# Mutational analysis of a minibinder against Sphingomonas TonB

The target is the energy transducer TonB from Sphingomonas.

Target sequence: GGWRTTGGGGITDADYPRAALNAGASGTVGLRFVVGVNGRVSSCTVTRSSGNRDLDETTCKLIRKRFRYVPSKDAAGRPYADTVTGEHRWDLYERPDGE

Starting minibinder: MEREAVERFLAELRRRGIEILEAEFERRPDEGILDISLVARGRTPEPIRIHLILARSPDGRSSFQLFSSRPLPPEMKETIEEALREAGLR

Predicted starting complex, target first:
């Protein structure tokens, strides 16, 4: 079957790059990455920029560093490298609606 | 609390025509993370594996990560995001 999360990953607001935070930058980073046979991310590519280089680079850096998966396995139970696609949204929203 | 919101989210997906084949979730309260894993089917017969991570910092800010085994059709992505809002998971 395909890859499954180990439940240990994630990027939070605590990871917000300082320079991007100070500049008020926000946005969505589109991504493609490969889960290798050992369950680690072997490559990460930004497929859509947030408009801020710090946000883009930090997102792939953290994914390569932190994300762990149970790798995809064939019918014989052998792991194989597989692709994950998606996005991460960096928000600077404070509650409530600007009040 | 989040179990009820996840159940509402799944029900909303079903109401909007998404078939849920597998669903699991895990809460990590120390990190403010809700991790949702789905295997779902939309208009096409091939199931898609979907991984959602909702993170909420102690100061009330939140972030959202959406990953899948192959690119989501835009309509399915929109449906997921709307269902999250309807369920109060945002």
């Amino acid at each position: 079957g395909g890859w499954r999360t180990t439940g240990g990953g994630g990027i939070t607001d605590a990871d917000y790059p300082r320079a991007a935070l100070n500049a008020g930058a926000s946005g969505t980073v589109g991504l493609r990455f490969v889960v290798g046979v050992n369950g680690r991310v072997s490559s990460c590519t930004v497929t859509r920029s947030s408009g801020n280089r710090d946000l883009d680079e930090t997102t792939c850096k953290l994914i390569r560093k932190r994300f762990r998966y149970v790798p995809s396995k064939d019918a014989a139970g052998r792991p194989y490298a597989d692709t994950v696609t998606g996005e991460h949204r960096w928000d600077l929203y404070e509650r409530p609606d600007g009040e | 609390m989040e179990r009820e919101a996840v159940e509402r989210f799944l029900a909303e997906l079903r109401r909007r025509g998404i078939e849920i084949l597998e669903a699991e979730f895990e809460r990590r309260p120390d990190e403010g993370i809700l991790d949702i894993s789905l295997v779902a089917r939309g208009r096409t017969p091939e199931p898609i594996r979907i991984h959602l991570i909702l993170a909420r910092s102690p100061d009330g800010r939140s972030s959202f990560q959406l990953f899948s085994s192959r690119p989501l059709p835009p309509e399915m992505k929109e449906t997921i995001e709307e269902a999250l809002r309807e369920a109060g998971l945002r």

All structures and binding effects described here come from computational prediction, and none is measured.

## 1. E22Q

Glu22, in the binder's first strand, forms a salt bridge with target Arg4. With E22Q, predicted binding is level with that of the starting design, which remains the incumbent (the best design so far). Gln22 finds no lasting partner, suggesting that this bridge is dispensable.

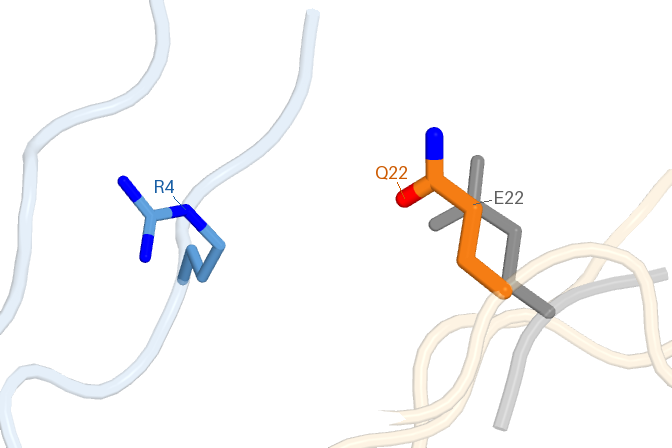
E22Q near target Arg4, with the old side chain in gray, the new one in orange and the target in blue. Each close-up shows one of several predicted models, with close polar atoms joined by dashes; the discussion ignores those that don't recur across predictions.

## 2. E22K, D35F

Glu22 pairs with target Arg4, while Asp35, in strand 2, grazes target Thr5 and Gly7. These mutations undermine the modelled interaction. Phe35 rests on Gly7, but Lys22 makes no stable contact, and binder Glu24 also loses its bridge to Arg4. Added positive charge near that arginine may contribute.

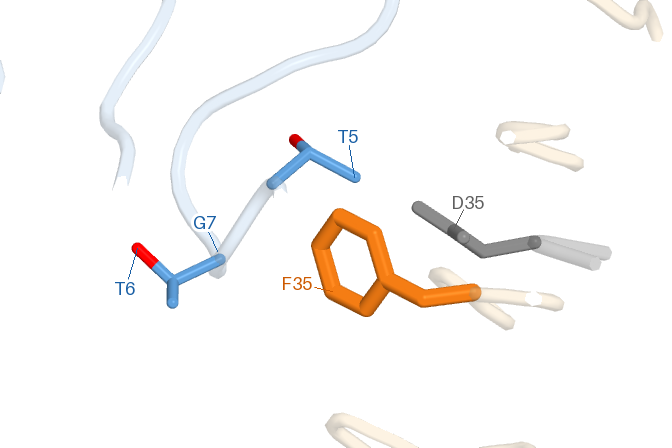
D35F beside target Thr5, Thr6 and Gly7.

## 3. D35L, R49H, R61V

Alongside Asp35, this step replaces Arg49 (strand 3), which lies against target Trp3 and hydrogen-bonds to its backbone, and Arg61 (strand 4), which forms a salt bridge with target Asp13. The predicted hold is looser than the incumbent's. Leu35 has no lasting contact, His49 only brushes Trp3, and Val61 meets target Asp13 and Tyr16 without a charge. Losing either arginine's polar bond could be responsible.

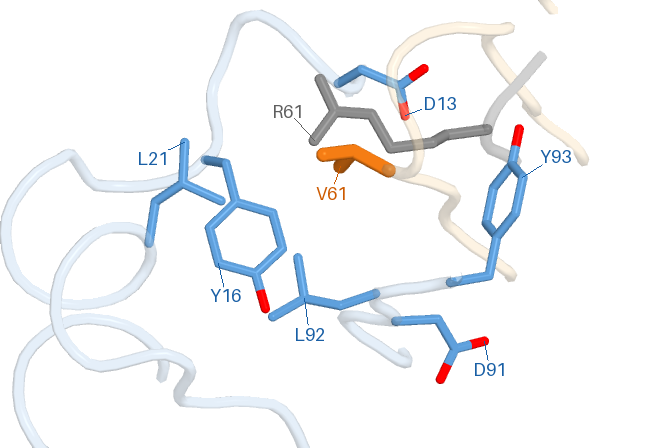
R61V with target Asp13, Tyr16, Leu21 and Tyr93.

## 4. S37Y, R49Y, P71Y

Ser37, in strand 2, has no stable partner; Arg49 engages target Trp3, and loop residue Pro71 rests on target Thr85. Predicted binding falls far below the incumbent's. The variant cannot be placed reliably on the target, so crowding by the tyrosines is only a conjecture.

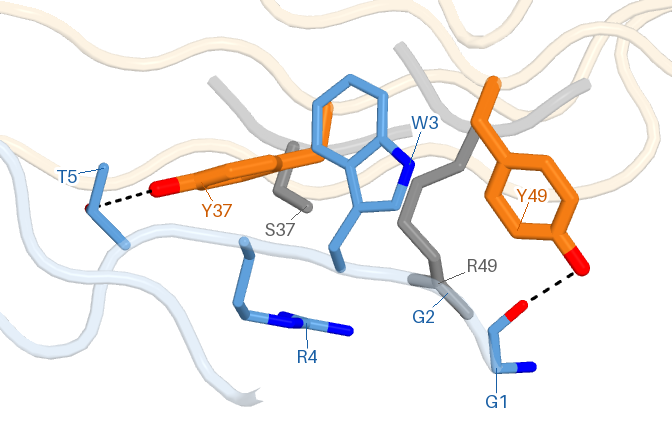
R49Y and S37Y near target residues Gly1 to Thr5.

## 5. E24S, D35E, F64W

Glu24, in strand 1, bridges to target Arg4, and Asp35 skims target Thr5. Phe64, in strand 4, meets target Arg89 through side chain and backbone. The computed interaction is essentially undisturbed, and the incumbent stays. The longer Glu35 hydrogen-bonds to Thr5, possibly offsetting the lost bridge and Trp64's marginal contact.

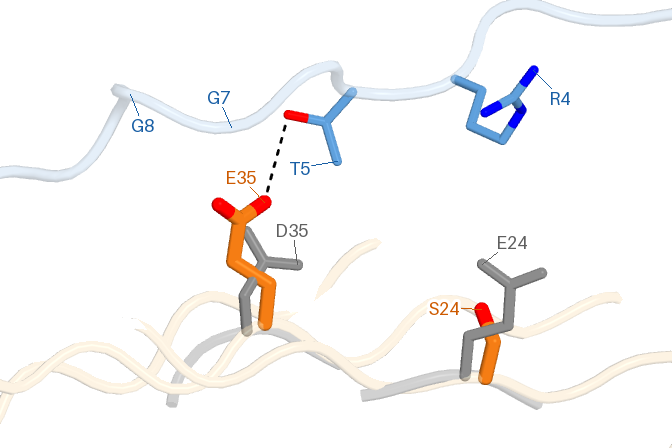
D35E and E24S near target Arg4, Thr5 and Gly7.

## 6. E24H, R49K

Glu24 pairs with target Arg4, and Arg49 bonds to the backbone of target Trp3. The mutations leave a looser predicted grip. His24 has no steady partner, while Lys49 touches target Gly2 and Trp3 without the hydrogen bond. Because the previous variant tolerates losing Glu24, the arginine is the likelier loss.

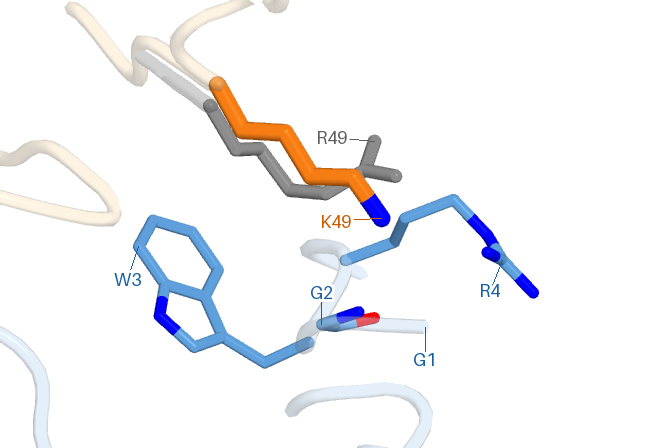
R49K beside target Gly2, Trp3 and Arg4.

## 7. S68E

Ser68, in strand 4, pairs backbone to backbone with target Thr85. S68E lowers predicted binding relative to the incumbent. Glu68 keeps the pairing and adds a hydrogen bond to Thr85, but binder Pro71 loses contact with that threonine. A longer side chain may fit poorly here despite the extra bond.

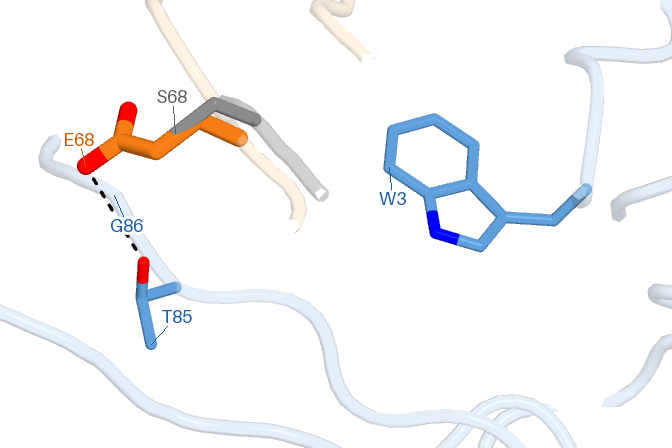
S68E with target Trp3, Thr85 and Gly86.

## 8. E26R

Glu26, in strand 1, makes only glancing contact with target Gly7. E26R reinforces the predicted interaction, and the variant becomes the incumbent. Arg26 hydrogen-bonds to the backbone of target Thr5 and lies against Thr6, while binder His51 gains a bond to Thr5. Arginine's reach and hydrogen-bond donors probably suit the exposed carbonyls of this glycine-rich loop.

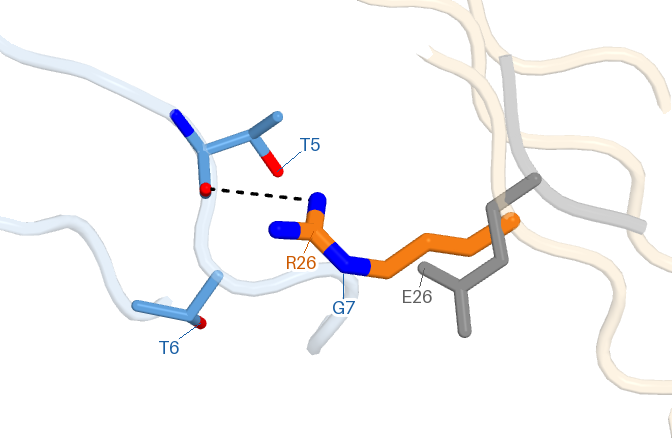
E26R along target Thr5, Thr6 and Gly7.

## 9. H51Q, G60W

His51, in strand 3, contacts target Trp3 and hydrogen-bonds to target Thr5 and Tyr69; loop residue Gly60 has no stable contact. The modelled hold tightens, and both mutations are carried forward. Gln51 preserves the hydrogen bonds with a more flexible side chain, while Trp60 has no consistent partner in this model. The contacts do not explain the gain.

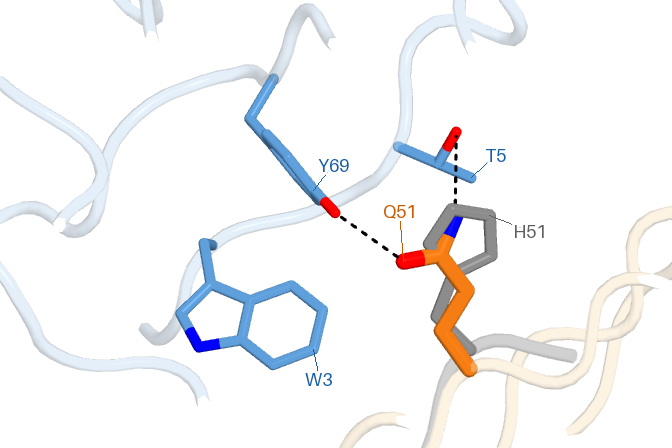
H51Q with target Trp3, Thr5 and Tyr69.

## 10. Q51R, S62G, F67W

Gln51 bonds to target Thr5 and Tyr69. In strand 4, Ser62 contacts target Asp13 and Tyr93, and binder Phe67 sits on a hydrophobic patch including target Leu31, Phe33, Phe67 and Val84. Predicted binding drops below the incumbent's. Trp67 extends to target Ile63, but Arg51 trades Tyr69 for the target's Gly8 backbone, and Gly62 largely disengages. These polar losses may outweigh the larger ring's coverage.

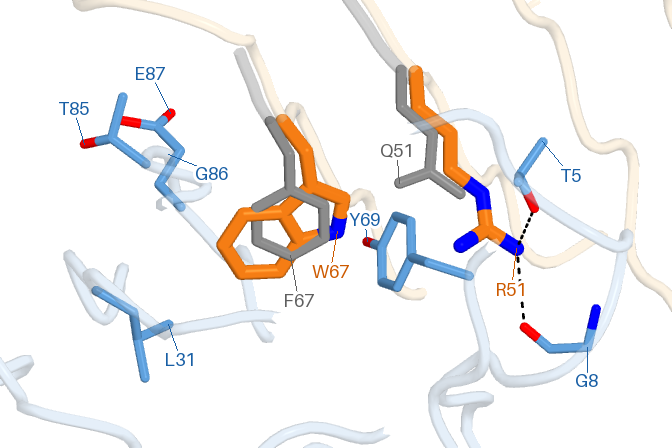
F67W and Q51R with target Thr5, Gly8, Leu31, Tyr69 and Gly86.

## 11. I33L, Q65L, F67V

Ile33, in strand 2, touches target Gly10 and Thr12. Gln65, in strand 4, bonds to the target's Ile11 backbone and contacts its His88, while binder Phe67 covers the hydrophobic patch. The computed interaction is strengthened, giving a new incumbent. Leu33 retains Thr12, Leu65 meets target Phe67 and His88, and Val67 lies over target Val84, Thr85 and Gly86. Leucine may take over some of the removed ring's hydrophobic role, although no mutation is tested alone.

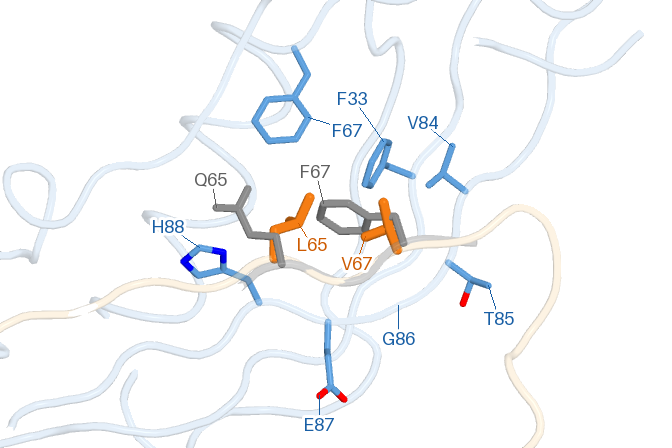
F67V and Q65L with target Phe67, Val84, Gly86 and His88.

## 12. D59E, S62D

Loop residue Asp59 lies near the like-charged target Asp13. Ser62 pairs with the target's Asp91 backbone and touches its Tyr93. The predicted hold is much as it was, and neither mutation is kept. Glu59 eases away from Asp13, and Asp62 adds a hydrogen bond to Tyr93. However, binder Trp60 loses contacts it has by now made with target Leu21 and Leu92, perhaps cancelling any benefit.

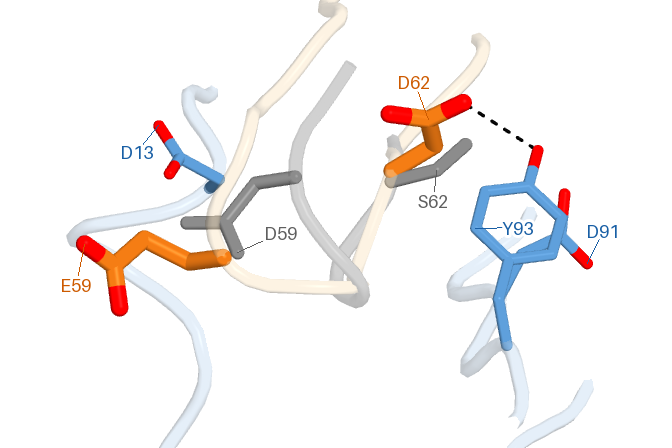
S62D and D59E with target Asp13, Asp91 and Tyr93.

## 13. S37K

Ser37 now just reaches target Thr5. S37K reduces predicted binding against the incumbent. Lys37 hydrogen-bonds to Thr5, while binder Val67 loses target Gly86. The contacts give no clear cause, though this step and step 4 are both consistent with a preference for a small residue.

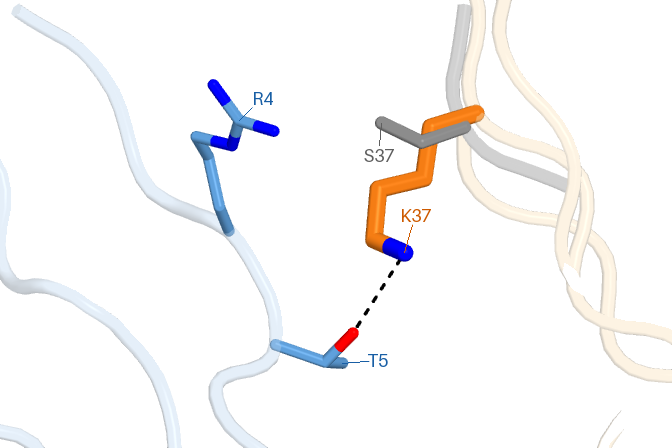
S37K beside target Arg4 and Thr5.

## 14. R28E

Arg28, in strand 1, hydrogen-bonds to the backbone of target Gly9. R28E leaves the modelled interaction about the same and is not retained. Glu28 scarcely reaches the target, but binder Arg26 picks up bonds to the target's Gly7 and Gly9 backbone. One arginine apparently covers for the other.

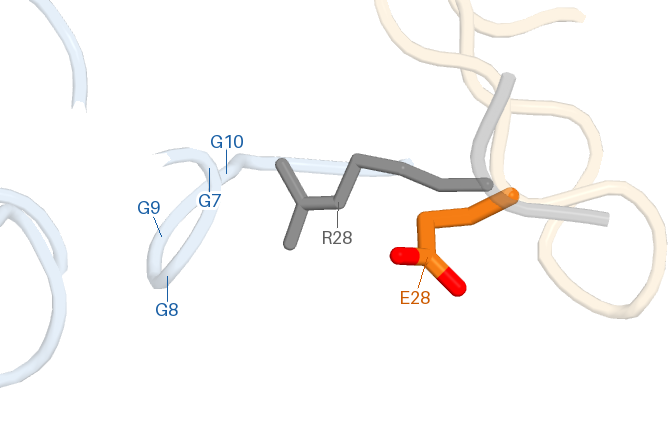
R28E beside target residues Gly7 to Gly10.

## 15. F64Q, V67S, S68L

In strand 4, Phe64 and Ser68 pair with the backbone of target Arg89 and Thr85, respectively, and Val67 covers target Val84 to Gly86. The predicted hold is far looser than the incumbent's, and no reliable binding arrangement emerges. Removing hydrophobic side chains while enlarging position 68 may disrupt the strand pairing, but individual effects are unresolved.

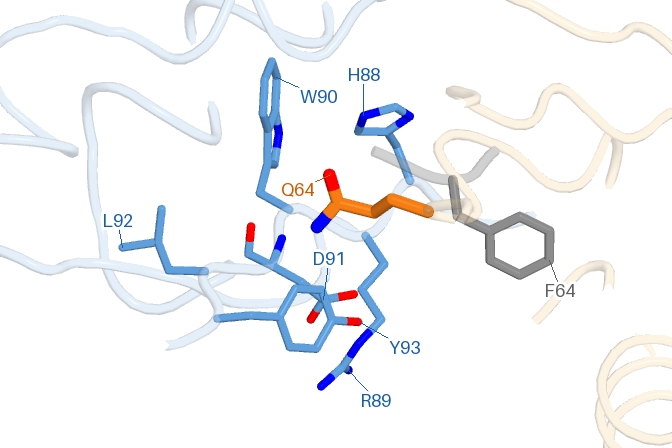
F64Q, with the variant overlaid on the earlier pose, near target His88, Arg89 and Trp90.

## 16. S69G

Ser69, in the loop after strand 4, rests against target Trp3. Predicted binding declines with S69G. The binder shifts, Gly69 forms backbone bonds with target Thr83 and Thr85, and binder Trp60 loses its hold on target Tyr93 and Arg95. Glycine's flexibility may permit a less favorable alignment.

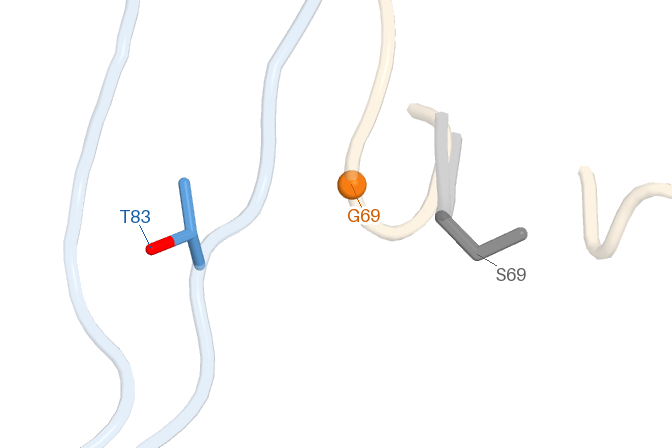
S69G near target Thr83, with the old binder overlaid on the new pose.

## 17. L65R, L66Y

Leu65 contacts target Phe67 and His88, and its strand neighbor Leu66 pairs with the backbone of target Glu87. The computed interaction is severely undermined. Arg65 keeps the same partners and Tyr66 adds a hydrogen bond to Glu87, but binder Ile53 loses target Phe67 and binder Trp60 unpairs from target Tyr93. Placing a charge against the hydrophobic patch is a plausible, though unisolated, cause.

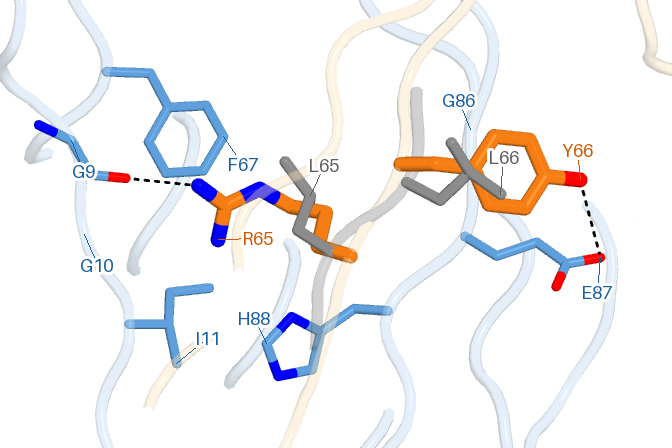
L65R and L66Y with target Ile11, Phe67, Glu87 and His88.

## 18. P58A

Pro58, in the loop before strand 4, has no lasting target contact. P58A tightens the predicted hold and is carried forward. The backbones of Ala58 and binder Ser57 now hydrogen-bond to target Asp13. Proline lacks an amide hydrogen, so replacing it probably lets the loop cradle this carboxylate.

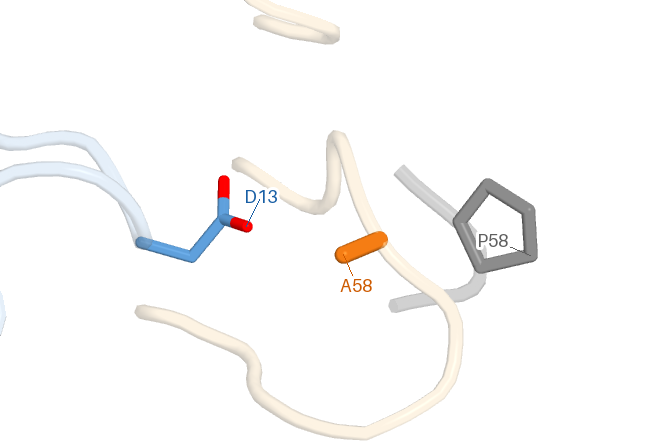
P58A at target Asp13, with the old binder overlaid on the new pose.

## 19. S68Q

Ser68 pairs with the backbone of target Thr85. With S68Q, predicted binding is far below the incumbent's. Gln68 gives up that pairing, instead touching target Gly2 and Trp3 and bonding to target Asp82. As with glutamate and leucine, the larger side chain seems poorly accommodated.

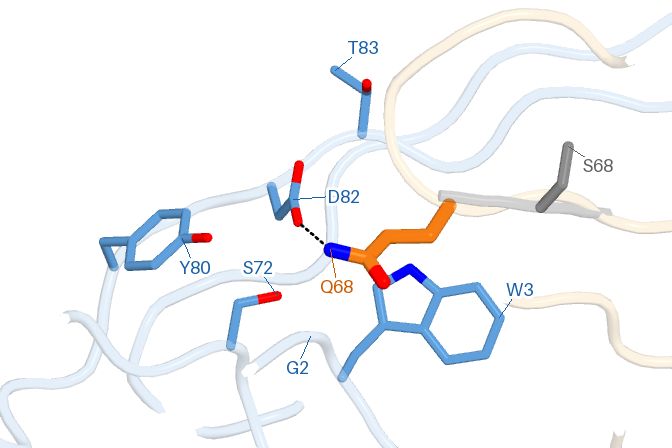
S68Q near target Gly2, Trp3 and Asp82, with the old binder overlaid on the new pose.

## Final design and target preferences

The best design, from step 18, carries E26R, I33L, H51Q, P58A, G60W, Q65L and F67V. Its modelled interface is confident, and it is predicted to bind far better than the starting design.

Final sequence: MEREAVERFLAELRRRGIEILEAEFRRRPDEGLLDISLVARGRTPEPIRIQLILARSADWRSSFLLVSSRPLPPEMKETIEEALREAGLR

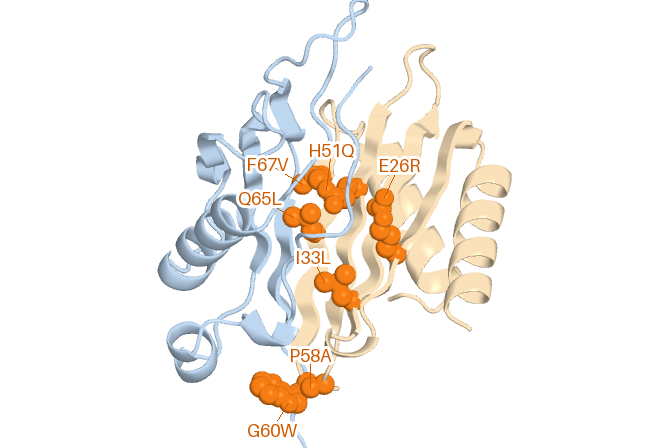
The final complex, with the target in pale blue, the binder in pale orange and the mutated side chains as orange spheres.

The predictions favor a binder strand whose positions 62, 64, 66 and 68 pair with the backbone of target Asp91, Arg89, Glu87 and Thr85. Between them, Leu65 and Val67 offer moderately sized hydrophobic side chains to target Phe67, His88 and Val84, while binder Trp60 covers target Leu21 and Leu92.

On the polar side, the predictions favor free backbone amides at binder positions 57 and 58, together with Arg61, around target Asp13. The target's N-terminal stretch suits hydrogen-bond donors such as Arg26, Arg49 and Gln51, whereas individual salt bridges to target Arg4 appear optional.

The models disfavor larger residues at binder positions 37 and 68, proline at 58 and glycine at 69. Replacing Arg49 or putting a charge at 65 also looks unfavorable, although these changes are only tested alongside others.